The target is coenzyme PQQ synthesis protein D (PqqD) from Clostridium collagenovorans, or possibly one domain of it. The site of interest is a largely hydrophobic face formed by β-strands and their adjoining loops.

The target sequence is: MIQDVIWETKGLIKKIEVINMEIKLNKNIVYRYESKLFGGKTFIFNINDQKILLSDILAFDILRLIENEARSVEEIICTMNEKYKRDISDKIRVFISKMCSNQILIQN

The binder is a nanobody, and its starting sequence is: EVQLVESGGGLVQAGGSLRLSCAASGRIFFILRMGWFRQAPGKERTFVARIVWFVGITYYADSVKGRFTISRDNAKNTVYLQMNSLKPEDTAIYYCAAEAFGSTGGLQDYWGQGTQVTVSS

Co-folded model of the target and the binder:
């Protein structure tokens, strides 16, 4: 679940700045969805630093959307809100911010 | 719970080969990584080789690159270490290690009992 991460706002990062940038998947990232593990988990592995992150099906959908082409945060939000039939914009912004801080996603 | 069992150690002449095996058994939901560490007499345990289970990517310590090969058998939850061109410096207890989700649901590190490898000159 993306919501497993508790984060505290220190006033250092504003959500508006995230929505305006184009992002792409970093070259050394491999990911895989495992449907049978704890109701479904996305494993995200960085070949260079060997770190593994666990997330959910939303992460898999976002990573697939951008694996071959950079997209704006707005495009990602619009696409995922349509797919999920609800406004999950804040969840997507939190996910993108976390992935950027872990160098899984990078600014294009 | 999760148990790692090493086999294949022994005495071998310099230049020779050995193949170590490590089978994971018990209630394993998902293996993230498996690999090998070694501890020479009077020294700290050091990394030898690791395989990332779901993608098959391998990593090696510089001292063994080109001589050792790690591989896996997914169906048996088993990892292998093929050790070629062995040197007396390779003499150590070799430990299997796994990072995995067991029956308790949390990600944990598991270690085997170790298997002795002795390389005579």
């Amino acid at each position: 679940m993306i919501q497993d991460v508790i984060w505290e706002t220190k006033g250092l990062i504003k959500k508006i700045e995230v929505i305006n940038m184009e992002i792409k998947l970093n070259k050394n990232i491999v990911y895989r969805y495992e449907s049978k593990l704890f109701g479904g988990k996305t494993f995200i592995f960085n070949i260079n630093d060997q770190k593994i992150l666990l997330s959910d099906i939303l992460a898999f959908d976002i990573l697939r959307l951008i694996e071959n082409e950079a997209r704006s945060v707005e495009e990602i939000i619009c696409t995922m809100n349509e797919k999920y039939k609800r406004d999950i914009s804040d969840k997507i912004r939190v996910f993108i911010s976390k992935m950027c801080s872990n160098q899984i996603l990078i600014q294009n | 719970e999760v148990q790692l069992v090493e086999s294949g150690g022994g005495l071998v002449q310099a230049g020779g080969s050995l193949r170590l095996s490590c089978a994971a058994s018990g209630r394993i939901f998902f293996i993230l990584r498996m690999g090998w560490f070694r501890q020479a007499p009077g020294k700290e345990r050091t990394f030898v080789a690791r395989i990332v289970w779901f993608v098959g990517i391998t990593y090696y310590a510089d001292s063994v690159k080109g001589r050792f090969t790690i591989s896996r058998d997914n169906a048996k939850n088993t990892v292998y270490l093929q050790m070629n061109s062995l040197k007396p410096e390779d003499t150590a207890i070799y430990y299997c290690a796994a990072e995995a989700f067991g029956s308790t649901g949390g990600l944990q590190d598991y270690w085997g009992q170790g298997t002795q490898v002795t390389v005579s000159s």

Residues are numbered sequentially along each chain, without an antibody numbering scheme. On the target, the strands contribute V30, Y31, R32, F43, F45, Q50, I52 and L54, and the loops add L37, F38 and I47. All structures here are computed, as is every judgment of whether a swap strengthens, weakens or preserves binding; nothing is measured. Each trial modifies the running best, initially the starting design.

The first trial is V52Q in the binder's CDR2, where valine rests against the target's F45. As far as predicted binding goes, the swap is highly detrimental. The variant has no reliable modelled pose, so its contacts are unknown. Glutamine is longer than valine and carries a polar amide, which probably suits this aromatic neighbor poorly.

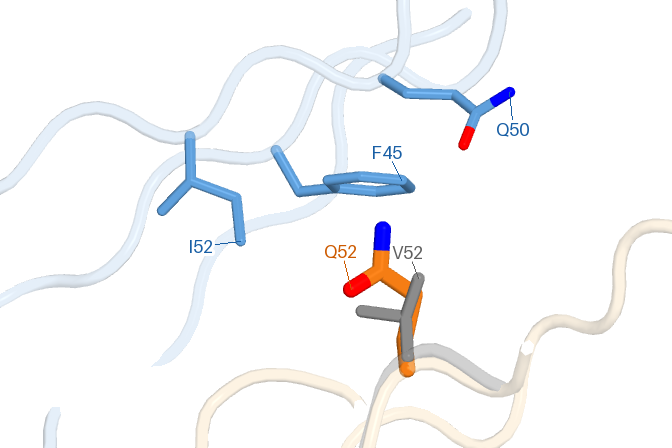
V52Q, laid onto the earlier design's pose, is shown near the target's F45, Q50 and I52, with the old side chain gray, the new one orange and target residues blue. The close-ups each come from a single predicted structure, whose polar contacts are dashed; the discussion ignores those that don't recur across predictions.

Trial 2 makes R33F in CDR1. The arginine hydrogen-bonds to the backbone of the target's Q50 and lies against its I52. After this swap, the binder is expected to hold the target more loosely than the running best does. No dependable pose emerges, but a phenylalanine side chain cannot donate a hydrogen bond, which may account for the loss.

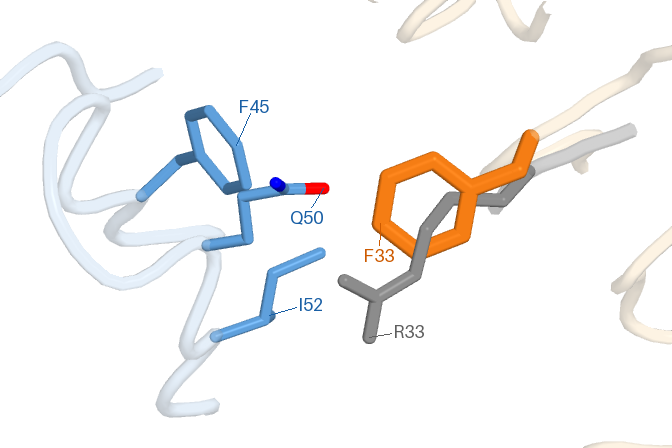
R33F is shown with the target's F45, Q50 and I52.

Trial 3 combines F54I+V55F in CDR2. The binder's F54 touches the target's R32, F43 and F45 and makes a backbone hydrogen bond to that R32, while V55 reaches only the target's V30. Modelling suggests that the binder gains a great deal of affinity, and this variant becomes the running best. I54 keeps the backbone bond and the contact with F43, and the new F55 spreads across the target's V30, Y31, R32, F43 and F45. Elsewhere, the binder's F29 gains the target's L37 and I57 gains F45, while F101 leaves L37 and F43. The ring seems to cover the strands better from position 55, although the credit belongs to the pair.

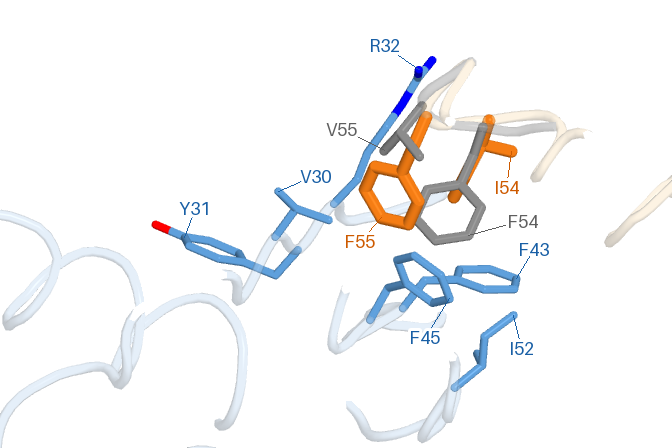
F54I+V55F is shown with the target's V30, Y31, R32, F43, F45 and I52.

Trial 4 tests I54L, replacing the isoleucine that touches the target's F43 and bonds through its backbone to the target's R32. For predicted binding, the swap is neutral, and the running best keeps isoleucine. Leucine preserves both interactions and also leans on the target's R32 and E34. A backbone bond needs no particular side chain, which may be why these isomers serve equally well.

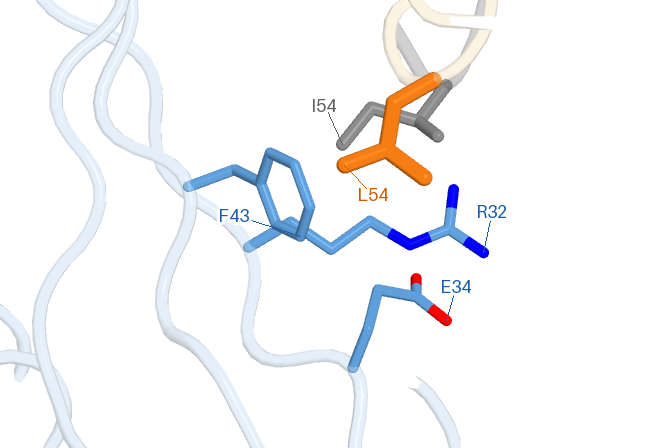
I54L is shown with the target's R32, E34 and F43.

Trial 5 is R50E+F101Y. The binder's R50, in CDR2, hydrogen-bonds to the target's Q50, and F101, in CDR3, sits against the target's F38. With these swaps, the modelled grip is looser than that of the running best. Tyrosine still meets F38, but glutamate only grazes Q50, and the binder's F29 loses the target's L37 and F38. The missing hydrogen bond is a plausible cause, though the tyrosine may contribute.

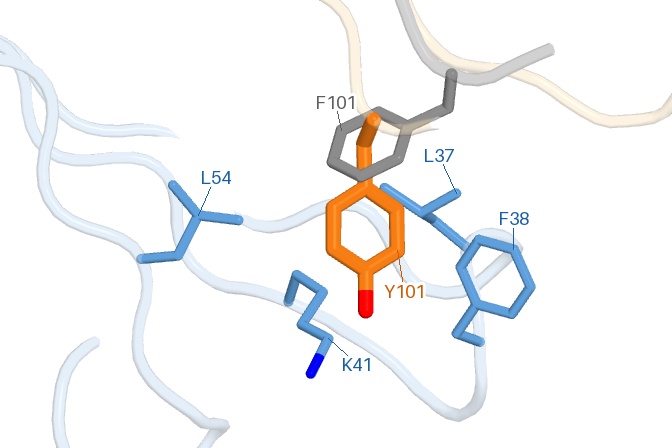
The F101Y swap is shown with the target's L37, F38, K41 and L54.

Trial 6 makes F30K in CDR1, where the ring contacts the target's L37 and F43. The calculations suggest that the binder retains its affinity, and the running best is unchanged. Lysine keeps L37 and forms a salt bridge with the target's E34. The binder's F101 picks up the target's L54, while F29 loses L37 and F38. The new charge pair may roughly offset the lost hydrophobic packing.

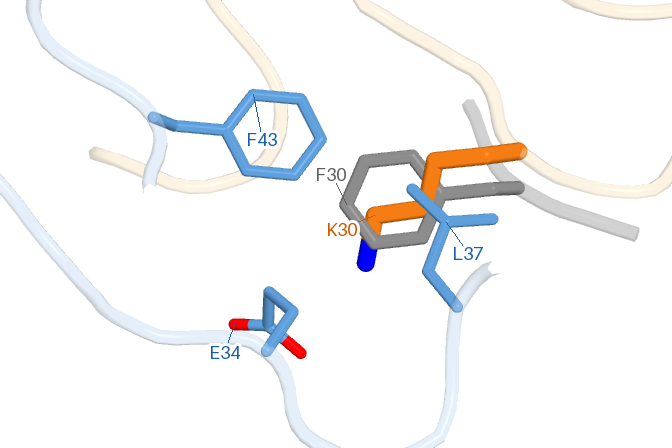
F30K is shown with the target's E34, L37 and F43.

Trial 7 pairs R50T+I57W in CDR2, replacing the arginine bonded to the target's Q50 and the isoleucine lying on the target's F45 and I47. In terms of computed binding, the pair is strongly detrimental. Threonine hardly reaches Q50. Tryptophan still touches F45 and I47, but the binder shifts on the target: its Y59 loses a hydrogen bond to the I47 backbone, while its F101 gains the target's L54. The bulky indole, the shortened side chain at 50, or both could be responsible.

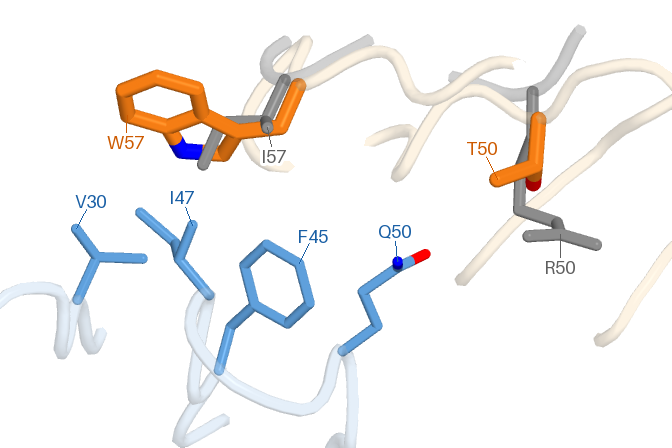
R50T+I57W is shown with the target's V30, F45, I47 and Q50.

Trial 8 is I54W+Y59A, also in CDR2. The binder's I54 contacts the target's F43 and R32, while Y59 lies against the target's F45 and Q50 and hydrogen-bonds to the backbone of its I47. After both swaps, the binder is predicted to hold on far more loosely than the running best does. The model cannot place it with confidence. Tryptophan may crowd the strands and alanine removes the tyrosine's ring and hydroxyl, but this trial cannot separate the effects.

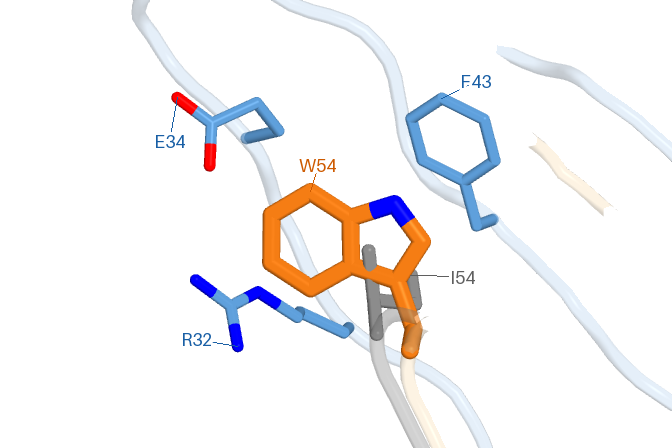
The I54W swap is shown with the target's R32, E34 and F43.

Trial 9 combines L32R+Y59I. The binder's L32, in CDR1, nestles against the target's F43 and I52, and Y59 spans the target's F45, I47 and Q50. Modelling points to a large loss of affinity. Again there is no trustworthy pose. Arginine would bring a charge into a hydrophobic patch, and isoleucine has no hydroxyl to offer, so either swap could be costly.

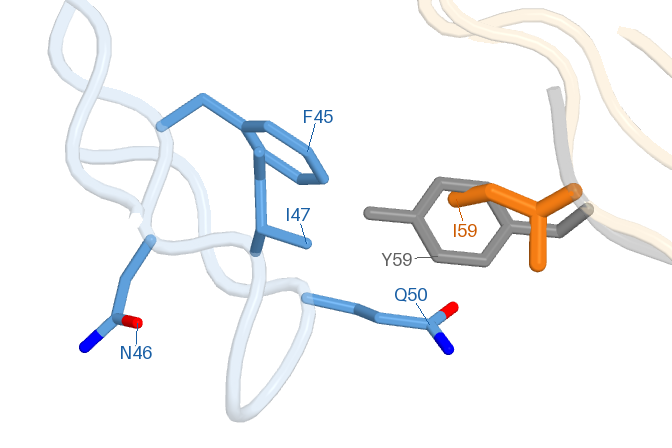
The Y59I swap is shown with the target's F45, N46, I47 and Q50.

Trial 10 takes Y59A alone, removing the ring from the target's F45 and Q50 and the bond to its I47 backbone. As far as predicted binding is concerned, this is very harmful. Alanine makes no lasting contact, and new contacts from the binder's I54 to the target's E34 and from F101 to the target's L54 do not compensate. The tyrosine appears to be an anchor. Its removal could explain trial 8 by itself, leaving the effect of I54W unknown.

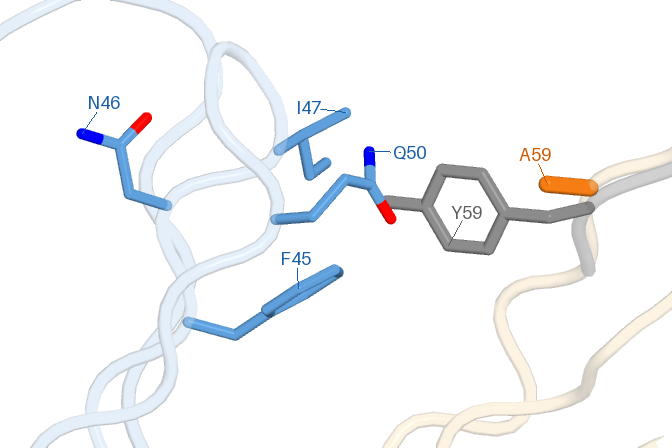
Y59A is shown with the target's F45, N46, I47 and Q50.

Trial 11 is R33W+Y59N. Both original residues bond to the target's backbone, R33 at Q50 and Y59 at I47; R33 also touches the target's I52, and Y59 its F45 and Q50. The variant is expected to bind less tightly than the running best. Tryptophan merely brushes I52, and asparagine keeps only Q50. The binder's R50 now bonds to the Q50 backbone, its V52 reaches the target's I52, and its I54 reaches E34. These gains may soften the loss of the original bonds, since the drop is smaller than with Y59A.

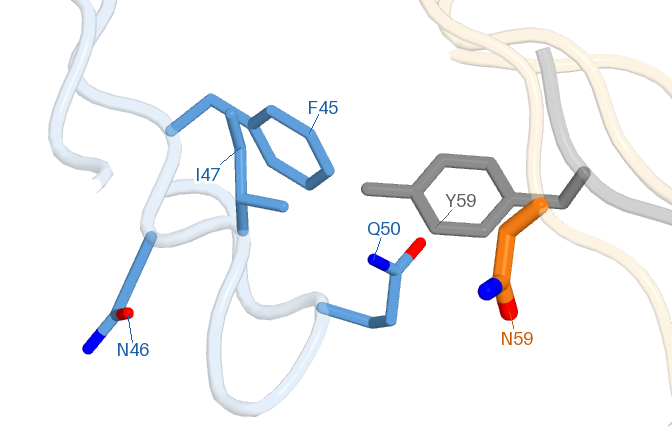
The Y59N swap is shown with the target's F45, N46, I47 and Q50.

Trial 12 makes R50P+I57S, replacing the binder's hydrogen-bond partner for the target's Q50 and its hydrophobic cover for F45 and I47. The computed result is a steep fall in affinity. No convincing pose is found. Proline could distort the binder's strand as well as abolish the bond, and serine offers little nonpolar surface, but neither swap is isolated.

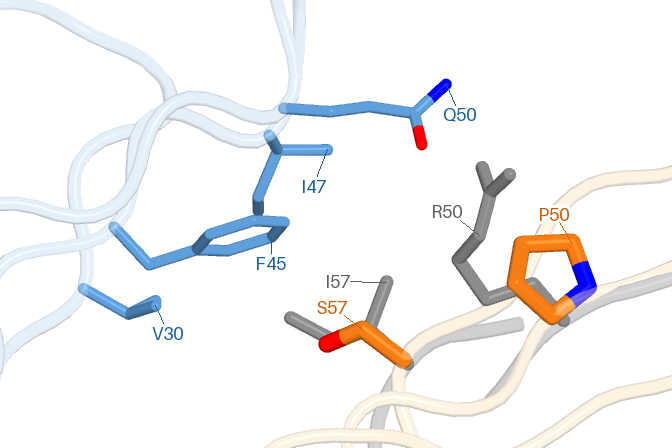
R50P+I57S, laid onto the earlier design's pose, is shown with the target's V30, F45, I47 and Q50.

Trial 13 tests F30W, enlarging the CDR1 ring that meets the target's L37 and F43. The effect on predicted binding is neutral, so phenylalanine stays. Tryptophan keeps both contacts and adds the target's E34. Together with F30K, this suggests a position with room for quite different side chains.

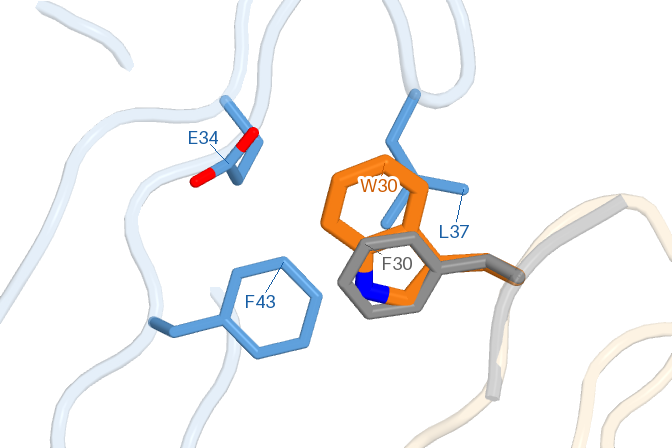
F30W is shown with the target's E34, L37 and F43.

Trial 14 is F55M, at the CDR2 ring covering the target's V30, Y31, R32, F43 and F45. After the swap, the modelled hold is much weaker than that of the running best. Methionine reaches all of these except R32, so the contacts alone hardly explain so large a drop. A flat, rigid ring probably fits this surface better than a flexible chain, which supports a major role for F55 in trial 3.

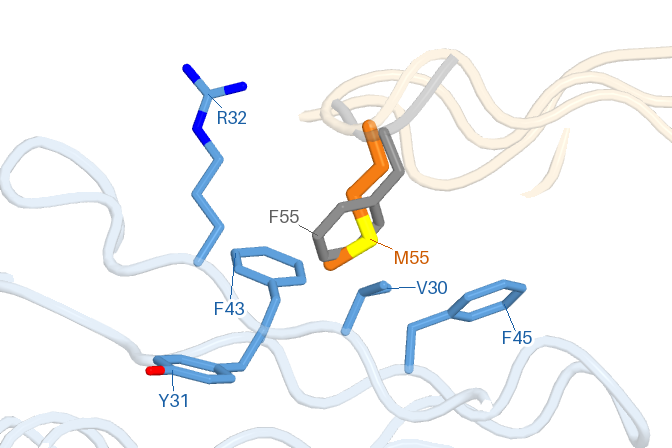
F55M is shown with the target's V30, Y31, R32, F43 and F45.

Trial 15 makes Y59S, again replacing the tyrosine that engages the target's F45, I47 and Q50. Modelling suggests that the binder loses affinity. Serine scarcely touches Q50, and the binder's R50 loses its hydrogen bond to that residue. A hydroxyl on so short a side chain apparently cannot stand in for tyrosine. The contacts do not show why serine costs less than alanine.

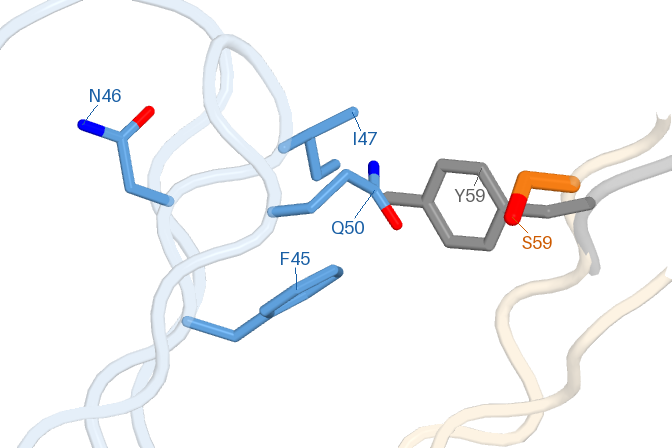
Y59S is shown with the target's F45, N46, I47 and Q50.

Trial 16 pairs F29E+F30I in CDR1. The binder's F29 touches the target's L37 and F38, and F30 touches L37 and F43. As predicted binding goes, the pair is neutral, and it is not carried forward. Glutamate keeps only F38, while isoleucine contacts L37, F38 and F43. This part of the interface seems forgiving, though one swap may be offsetting the other.

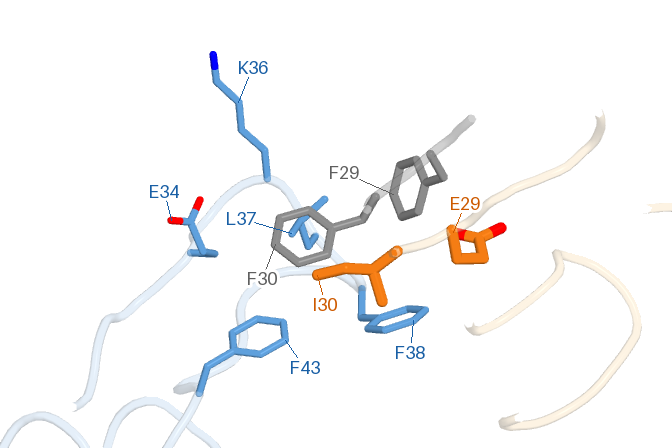
F29E+F30I is shown with the target's E34, K36, L37, F38 and F43.

Trial 17 is L32F, replacing the CDR1 leucine that lies against the target's F43 and I52. With this swap, the binder is predicted to hold the target more tightly, and the variant becomes the running best. Phenylalanine keeps both contacts and extends to the target's F45. The binder's F101 gains the target's L54, while R33 loses the target's I52 and I57 loses I47. The larger ring probably fills the space beside the target's aromatic side chains more completely.

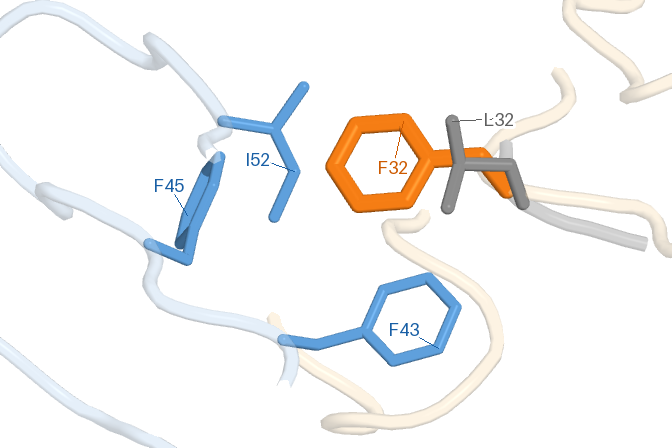
L32F is shown with the target's F43, F45 and I52.

Trial 18 combines F32V+L107D. The binder's F32 contacts the target's F43, F45 and I52, while L107, in CDR3, only skims that I52. The calculations indicate a large loss of affinity. Valine keeps just I52, and aspartate has no stable partner. The binder's F30 loses the target's L37, although R33 regains I52, I57 regains I47 and I54 reaches E34. Shrinking position 32 is a likely cause, in line with trial 17, but the added charge may also matter.

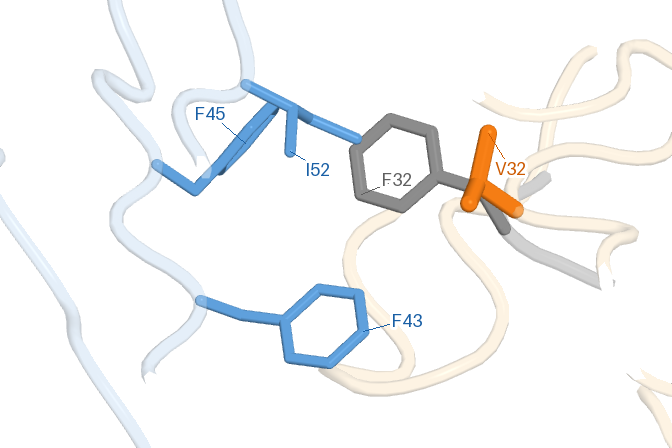
The F32V swap is shown with the target's F43, F45 and I52.

The best design overall comes from trial 17 and carries L32F+F54I+V55F. It is predicted to bind far better than the starting design, and its interface is modelled with moderate confidence.

Its sequence is: EVQLVESGGGLVQAGGSLRLSCAASGRIFFIFRMGWFRQAPGKERTFVARIVWIFGITYYADSVKGRFTISRDNAKNTVYLQMNSLKPEDTAIYYCAAEAFGSTGGLQDYWGQGTQVTVSS

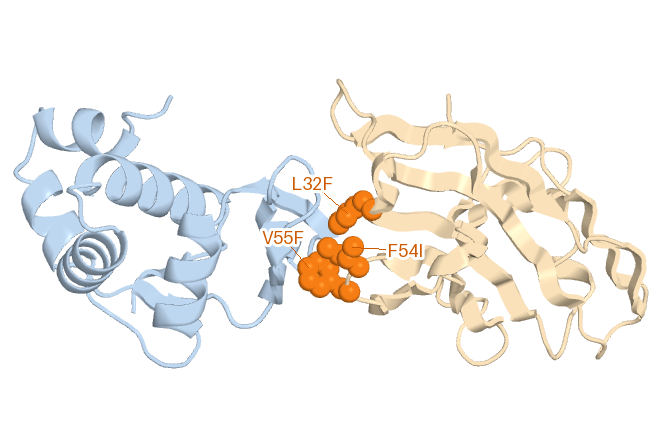
The whole final complex is shown with the target pale blue, the binder pale orange and the side chains that differ from the start as orange spheres.

For this target, the predictions favor aromatic cover of the strands around its F43 and F45. On the binder, that means phenylalanine at 55, where methionine falls well short, and at 32, where it outperforms leucine. They also favor tyrosine at 59, which combines packing with a bond to the target's I47 backbone, and arginine at 33, which bonds to the target's Q50 backbone. Valine suits binder position 52, and either isoleucine or leucine suits 54. The binder's R50 and I57 are worth keeping, although they are changed only in paired swaps, as is F101, which touches the target's F38, F43 and L54. Binder position 30, and perhaps 29, allows more freedom. The predictions argue against a polar side chain like glutamine at 52, against giving up the ring at 55, and against sacrificing the hydrogen-bonding side chains at 33 and 59.